Student: How does the starting minibinder sit on its target, a glutaredoxin from Bacillota?

Target: MKIYGTMLCKDCVAFCAALDQAGVPYTFLSITEDLQNLKDFLRLRDGDPAFAAVRAEGRIGVPYTVLEDGAATLDWEMLLPREARDEKAD

Starting design: GSEAEKAKEAAEKAKEILKKYFNEGDLEEAKKELIELYEEYGMPESLKEFEELKEEMGLDDADFVVLMGIGIIMNAEEIIKAMEEEN

Predicted starting complex, target first:
């Protein structure tokens, strides 16, 4: 599991923290600390129609998760174990 | 020295601007604040180069804001060069 994002973003911090607590392995690829990660992210984004709504809203679209089979999603909450989801938001 | 302290101060301000942008999504405010930061820290030529890069690569304003922000945090010249290179 590869995660493109930045620790400046609360959603990225929350996603990584939840994966850490659940013991789920991942590689975090910071787009604000490594230029190659940014270039790779933009290339993936340009080929993924899921970004259309995010870009129309003026947002970058992070976290963006790429699974080992090549499937990718902006929906990071669906990747969390059920017990790791934030029940306190209620 | 004083130059190192100014660079660190600029980087911290850029980080706060990007942090607000990523979390609040106010694109126009982030753009304005970064342009002002470039002017405050004497980087108007880098700003012009980012504007040219944006046009050449067909980048949107969100991409522009992110690139400008990391240009102060890291090094604007290195960012521009890396974005122009073939992979």
């Amino acid at each position: 599991m590869k995660i493109y994002g930045t620790m400046l973003c609360k959603d990225c911090v929350a996603f990584c923290a939840a994966l850490d607590q659940a013991g789920v392995p991942y590689t975090f690829l910071s787009i604000t600390e490594d230029l190659q990660n940014l270039k790779d992210f933009l290339r993936l984004r340009d080929g993924d129609p899921a970004f259309a709504a995010v870009r129309a809203e003026g947002r970058i679209g992070v976290p963006y998760t790429v699974l080992e089979d090549g499937a990718a999603t902006l929906d990071w909450e669906m990747l969390l174990p059920r017990e790791a989801r934030d029940e306190k938001a209620d | 020295g004083s130059e190192a302290e100014k660079a660190k101060e600029a980087a911290e301000k850029a980080k706060e601007i990007l942090k607000k942008y990523f979390n609040e999504g106010d694109l126009e405010e982030a753009k304005k604040e970064l342009i002002e930061l470039y002017e405050e820290y004497g980087m108007p030529e880098s700003l012009k180069e980012f504007e040219e890069l944006k046009e050449e690569m067909g980048l949107d304003d969100a991409d522009f804001v992110v690139l400008m922000g990391i240009g102060i945090i890291m090094n604007a010249e290195e960012i521009i060069k890396a974005m122009e290179e073939e992979n």

Tutor: All structures and outcomes here are computed, and none is confirmed by experiment. On binder helix 1, Phe22 nestles among target Thr6, Leu8, Cys9, Thr32, Ile60 and Val62, while Asn23 hydrogen-bonds to the target backbone at Leu8 and Lys10. Binder Asp60 and Asp63 form salt bridges with target Arg55 and Arg45, respectively. Helices 4 and 5 lay nonpolar side chains against target Ile60, Thr32, Leu35 and Lys39. This design is the initial template, the best so far, from which variants are made and against which they are judged.

Student: What does p.Asn23Val + p.Asn87Leu do?

Tutor: It is predicted to diminish binding sharply. Valine has no side-chain amide, so binder position 23 loses its hydrogen bonds to the target backbone. That probably matters more than replacing the binder's terminal Asn87, which only grazes the target.

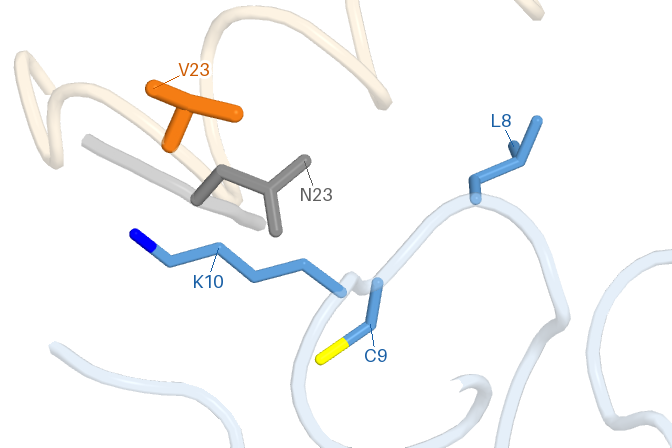
Replacement p.Asn23Val, with the old side chain gray, the new one orange, and target Leu8, Cys9 and Lys10 blue. The close-ups each come from a single predicted structure, whose polar contacts are dashed; only those that persist from model to model count as bonds in the text.

Student: And p.Tyr21Asp + p.Asn23Glu?

Tutor: This pair is predicted to diminish binding. Binder Asp21 loses the tyrosine's hydrogen bond to the backbone of target Gly58. Binder Glu23 still lies against target Lys10, but opposite charges apparently cannot make up for the missing hydrogen bonds.

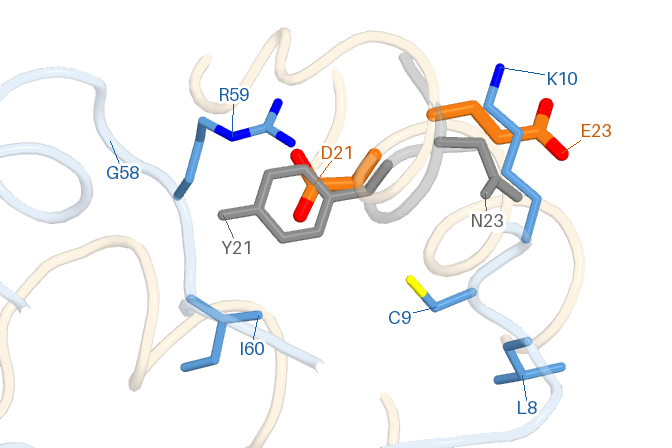
Replacements p.Tyr21Asp + p.Asn23Glu, with target Leu8, Lys10 and Gly58.

Student: What about p.Asn23Arg + p.Glu85Asp?

Tutor: Predicted binding diminishes. Binder Arg23 merely brushes target Lys10, and Asp85 loses a faint contact with target Lys39. Asparagine's short amide seems to fit this target loop as valine, glutamate and arginine do not, though each comes with a second replacement.

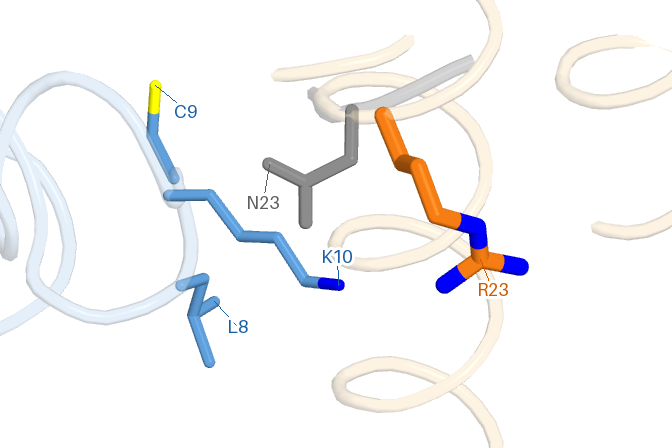
Replacement p.Asn23Arg, with target Leu8, Cys9 and Lys10.

Student: How does p.Ile70Leu + p.Glu86Ala fare?

Tutor: It is predicted to boost binding and becomes the template. Binder Leu70, on helix 4, rests on target Thr32 as isoleucine does, and position 86 has no lasting contact either way. Leucine's different branching may fit better, but the contacts do not explain the gain.

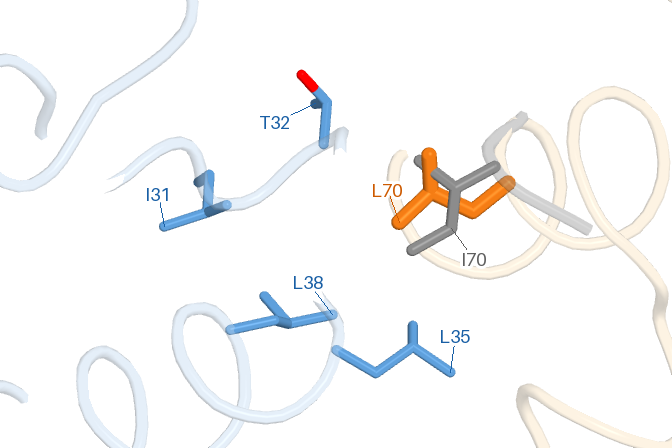
Replacement p.Ile70Leu, with target Thr32, Leu35 and Leu38.

Student: What follows from p.Leu18Val + p.Asp60Asn?

Tutor: Modelled binding diminishes greatly. In the binder's loop, neutral Asn60 gives up the salt bridge to target Arg55 and meets target Gly58 instead. Binder Val18 touches target Leu8 more firmly, yet Asn23 loses its hydrogen bond to that residue. The lost charge is a plausible cause, although either replacement could contribute.

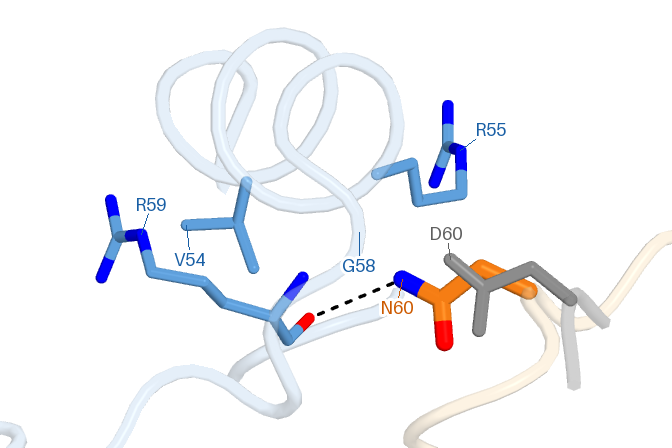
Replacement p.Asp60Asn, with the old binder overlaid on the new pose beside target Arg55 and Gly58.

Student: And p.Glu16Lys + p.Tyr21Phe?

Tutor: Together they are predicted to boost binding, so both enter the template. Lacking the hydroxyl, binder Phe21 cannot hydrogen-bond to target Gly58 and only skims it and Ile60, so that bond appears dispensable. Binder Lys16 makes no stable contact, leaving the improvement unexplained.

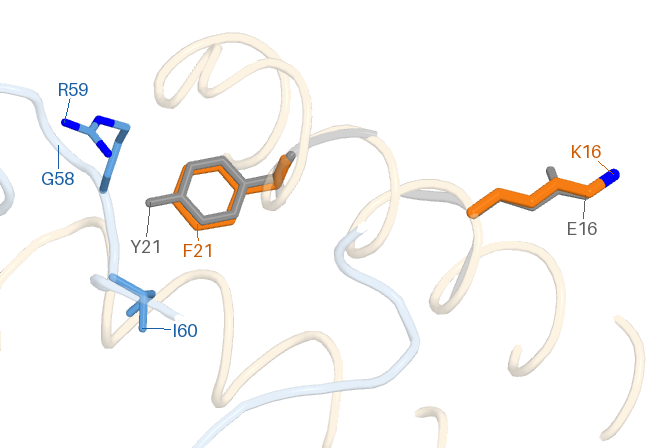
Replacements p.Glu16Lys + p.Tyr21Phe, with target Gly58, Arg59 and Ile60.

Student: What happens with p.Leu53Ile + p.Met74Leu?

Tutor: The variant is predicted to diminish binding. The binder's flexible Met74 reaches target Glu33 and Leu35, whereas branched leucine reaches only Leu35. Binder position 53, on helix 3, lies off the interface but could act indirectly.

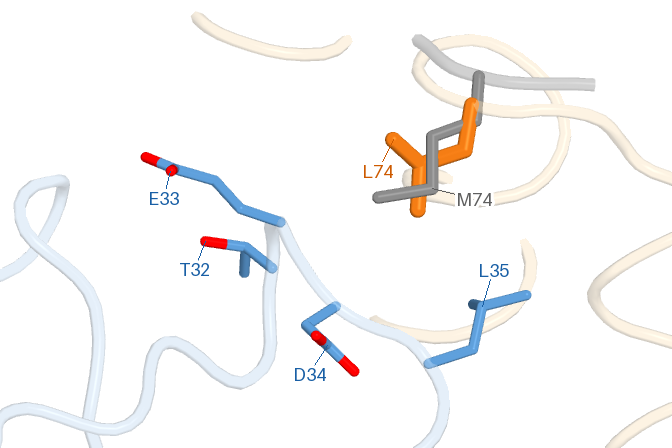
Replacement p.Met74Leu, with target Glu33 and Leu35.

Student: And p.Ile35Leu + p.Leu53Ile?

Tutor: Here too, predicted binding diminishes. Neither binder position engages the target before or after, so contacts offer no explanation. Both variants containing Ile53 fall behind, perhaps because isoleucine suits a helix less well than leucine, but neither isolates it.

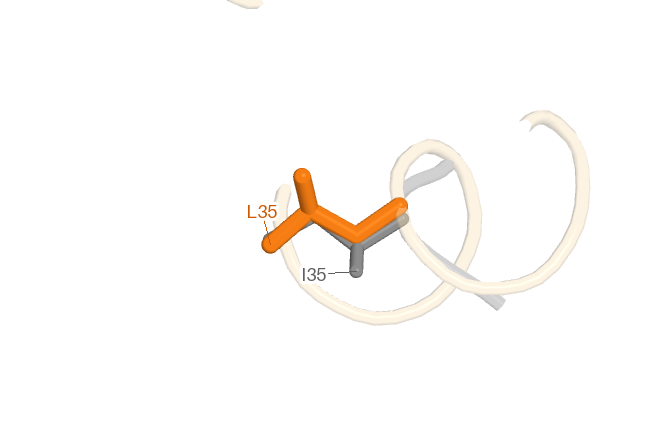
Replacement p.Ile35Leu in the binder, with no target residue near enough to draw.

Student: What does p.Lys19Glu + p.Leu70Ser do?

Tutor: It is predicted to diminish binding steeply. Binder Glu19 still meets target Leu8, and Ser70 still meets target Thr32. However, binder Phe22, Ala62 and Ile79 lose contact with target Leu8, Ile60 and Leu35, respectively. Small, polar serine may undermine this nonpolar packing, though the charge reversal could also matter.

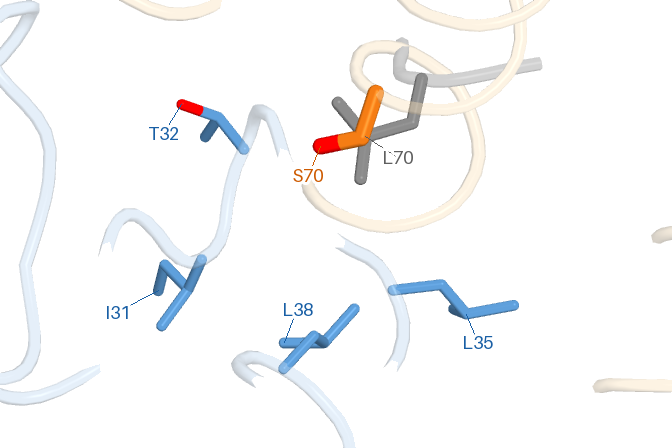
Replacement p.Leu70Ser, with target Thr32, Leu35 and Leu38.

Student: How about p.Ala62Phe + p.Asn87Asp?

Tutor: Predicted binding diminishes drastically, and the binder can no longer be placed reliably. In the template, Ala62 on helix 4 sits against target Arg59 and Ile60, where a phenyl ring may not fit. Without a trustworthy structure, that remains an inference, and binder Asp87 may contribute.

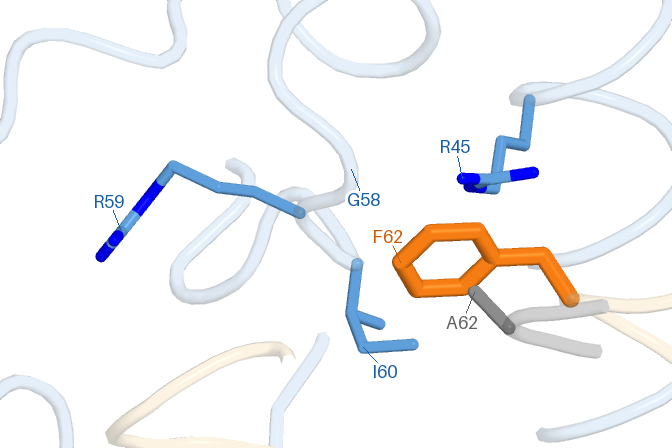
Replacement p.Ala62Phe, with target Arg45, Arg59 and Ile60.

Student: What of p.Asp60Gly + p.Asn87Gln?

Tutor: These replacements are predicted to diminish binding. Binder Gly60 has no carboxylate to pair with target Arg55, a likely cost. At the binder's end, Gln87 loses its faint target contacts, and the backbone hydrogen bonds linking Ala82 and Glu85 to target Lys39 disappear.

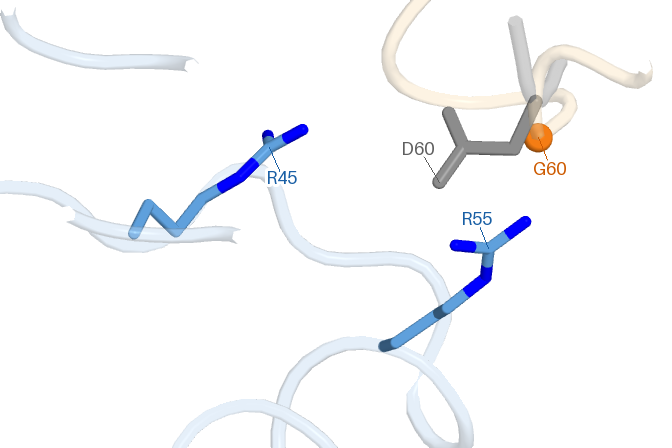
Replacement p.Asp60Gly, with target Arg45 and Arg55.

Student: And p.Leu27Tyr + p.Ala82Trp?

Tutor: That combination is predicted to diminish binding greatly. Binder Trp82 leans on target Leu35 and Lys39, but both it and Glu85 lose their backbone hydrogen bonds to that lysine. The bulky ring may displace helix 5. Binder Tyr27 also loses a light touch on target Gly58.

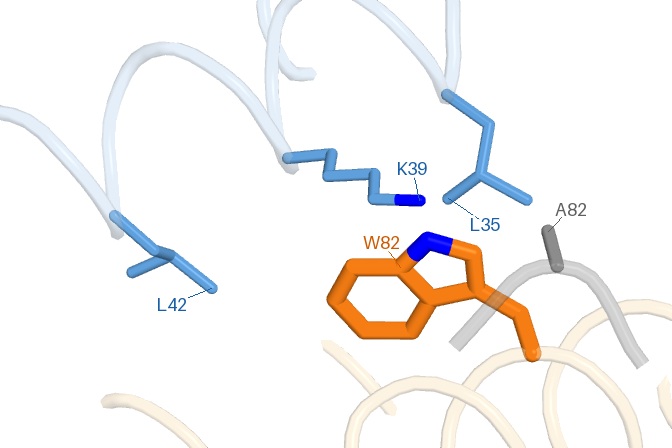
Replacement p.Ala82Trp, with target Leu35, Lys39 and Leu42.

Student: What does p.Lys15Arg + p.Ala82Gly do?

Tutor: It is predicted to boost binding and becomes the template. Binder Gly82 keeps the backbone hydrogen bond to target Lys39. It and Met74 let go of target Leu35, while binder Met83 settles against both Leu35 and Lys39, perhaps because removing a methyl group makes room. Binder Asp60 also gains a salt bridge to target Arg45. Binder Arg15, like lysine, only grazes target Leu8, but neither replacement can be credited alone.

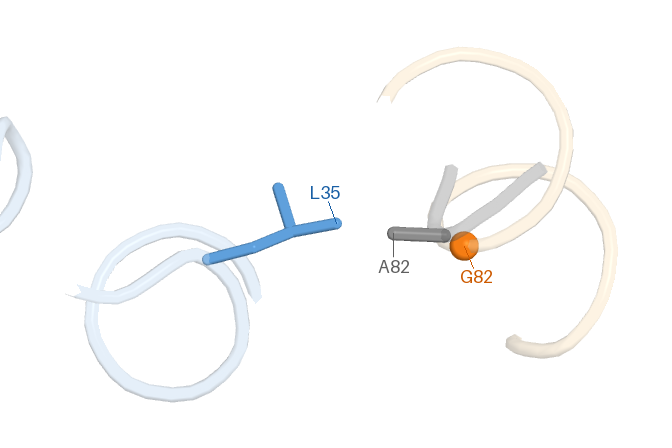
Replacement p.Ala82Gly, with target Leu35.

Student: How does p.Asp60Leu + p.Asp63Asn fare?

Tutor: Computed binding diminishes severely. Binder Leu60 touches target Asp46 and Arg55, and Asn63 hydrogen-bonds to target Arg45 and Asp46, but both positions lose their salt bridges. Neutral contacts seem a poor substitute for negative charge beside these arginines.

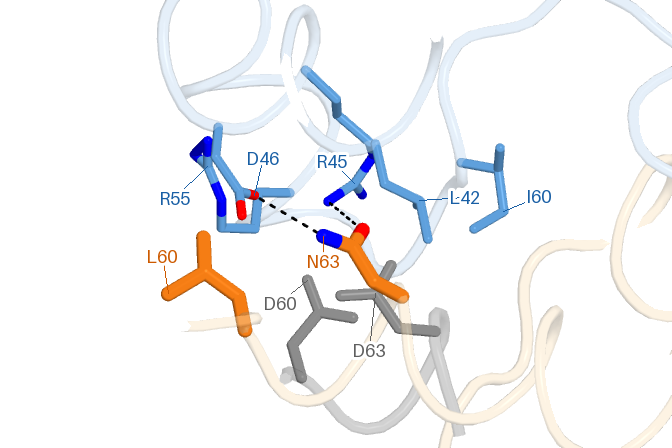
Replacements p.Asp60Leu + p.Asp63Asn, with target Arg45, Asp46 and Arg55.

Student: And p.Asp60Ala + p.Val66Ile?

Tutor: This variant is predicted to diminish binding sharply. Binder Ile66 retains valine's contacts with target Leu38 and Ile60, whereas Ala60 forfeits the salt bridges to target Arg45 and Arg55. Lost charge is the likelier cause, consistent with every other replacement of Asp60.

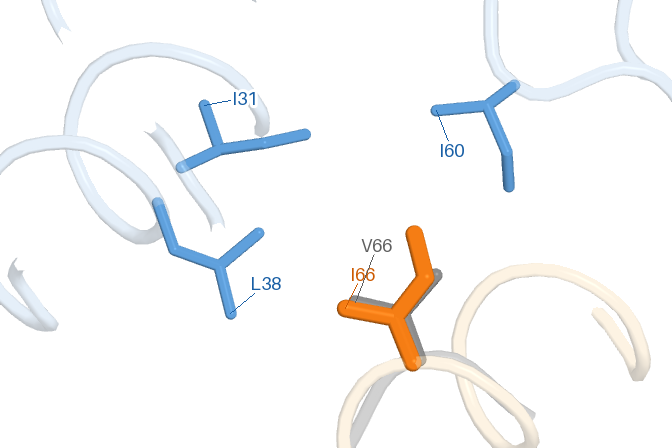
Replacement p.Val66Ile, with target Ile31, Leu38 and Ile60.

Student: What about p.Lys19Val + p.Ala62Tyr?

Tutor: Predicted binding diminishes greatly, and no dependable arrangement of the complex emerges. In the template, Lys19 contacts target Leu8 and Ala62 contacts target Ile60. Tyrosine echoes phenylalanine at binder position 62, suggesting too little room for a ring, though Val19 may share the blame.

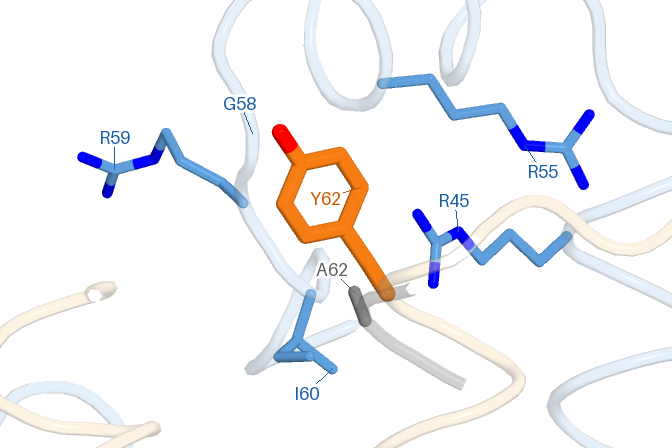
Replacement p.Ala62Tyr, with target Arg45, Arg59 and Ile60.

Student: Which design comes out best overall?

Tutor: The template carrying p.Lys15Arg + p.Glu16Lys + p.Tyr21Phe + p.Ile70Leu + p.Ala82Gly + p.Glu86Ala. Together these are predicted to boost binding greatly over the start, with a confidently modelled interface.

Final design: GSEAEKAKEAAEKARKILKKFFNEGDLEEAKKELIELYEEYGMPESLKEFEELKEEMGLDDADFVVLMGLGIIMNAEEIIKGMEEAN

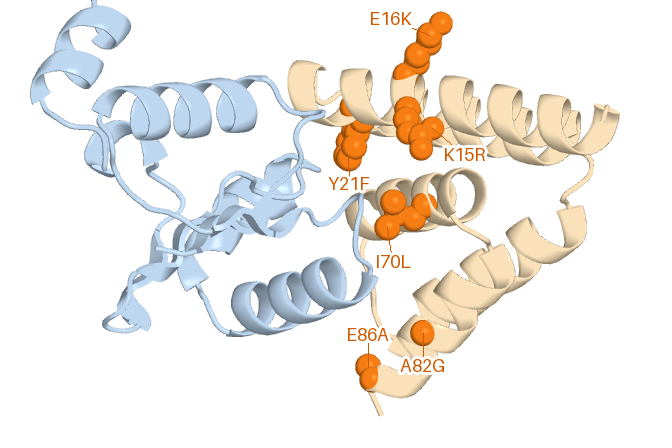
The final complex, with the target pale blue, the binder pale orange and side chains differing from the start as orange spheres.

Student: So what does this target want from a binder?

Tutor: The predictions favor an amide at binder position 23 for the backbone of target Leu8 and Lys10, and aspartates at 60 and probably 63 for target Arg45 and Arg55. The binder's aromatic Phe22, never replaced, appears to be a nonpolar anchor, with Leu18 and Lys19 also covering target Leu8. Binder Val66, Leu70, Met74, Ile79 and Met83 extend the nonpolar face across target Thr32, Glu33, Leu35, Leu38, Lys39 and Ile60.

Small binder residues are favored at 62, against target Ile60, and at 82, where a backbone hydrogen bond reaches target Lys39. The predictions argue against rings at those two positions, neutralizing Asp60, replacing Asn23 or putting serine at 70. Because every variant pairs two replacements, the patterns that recur across variants deserve the most weight.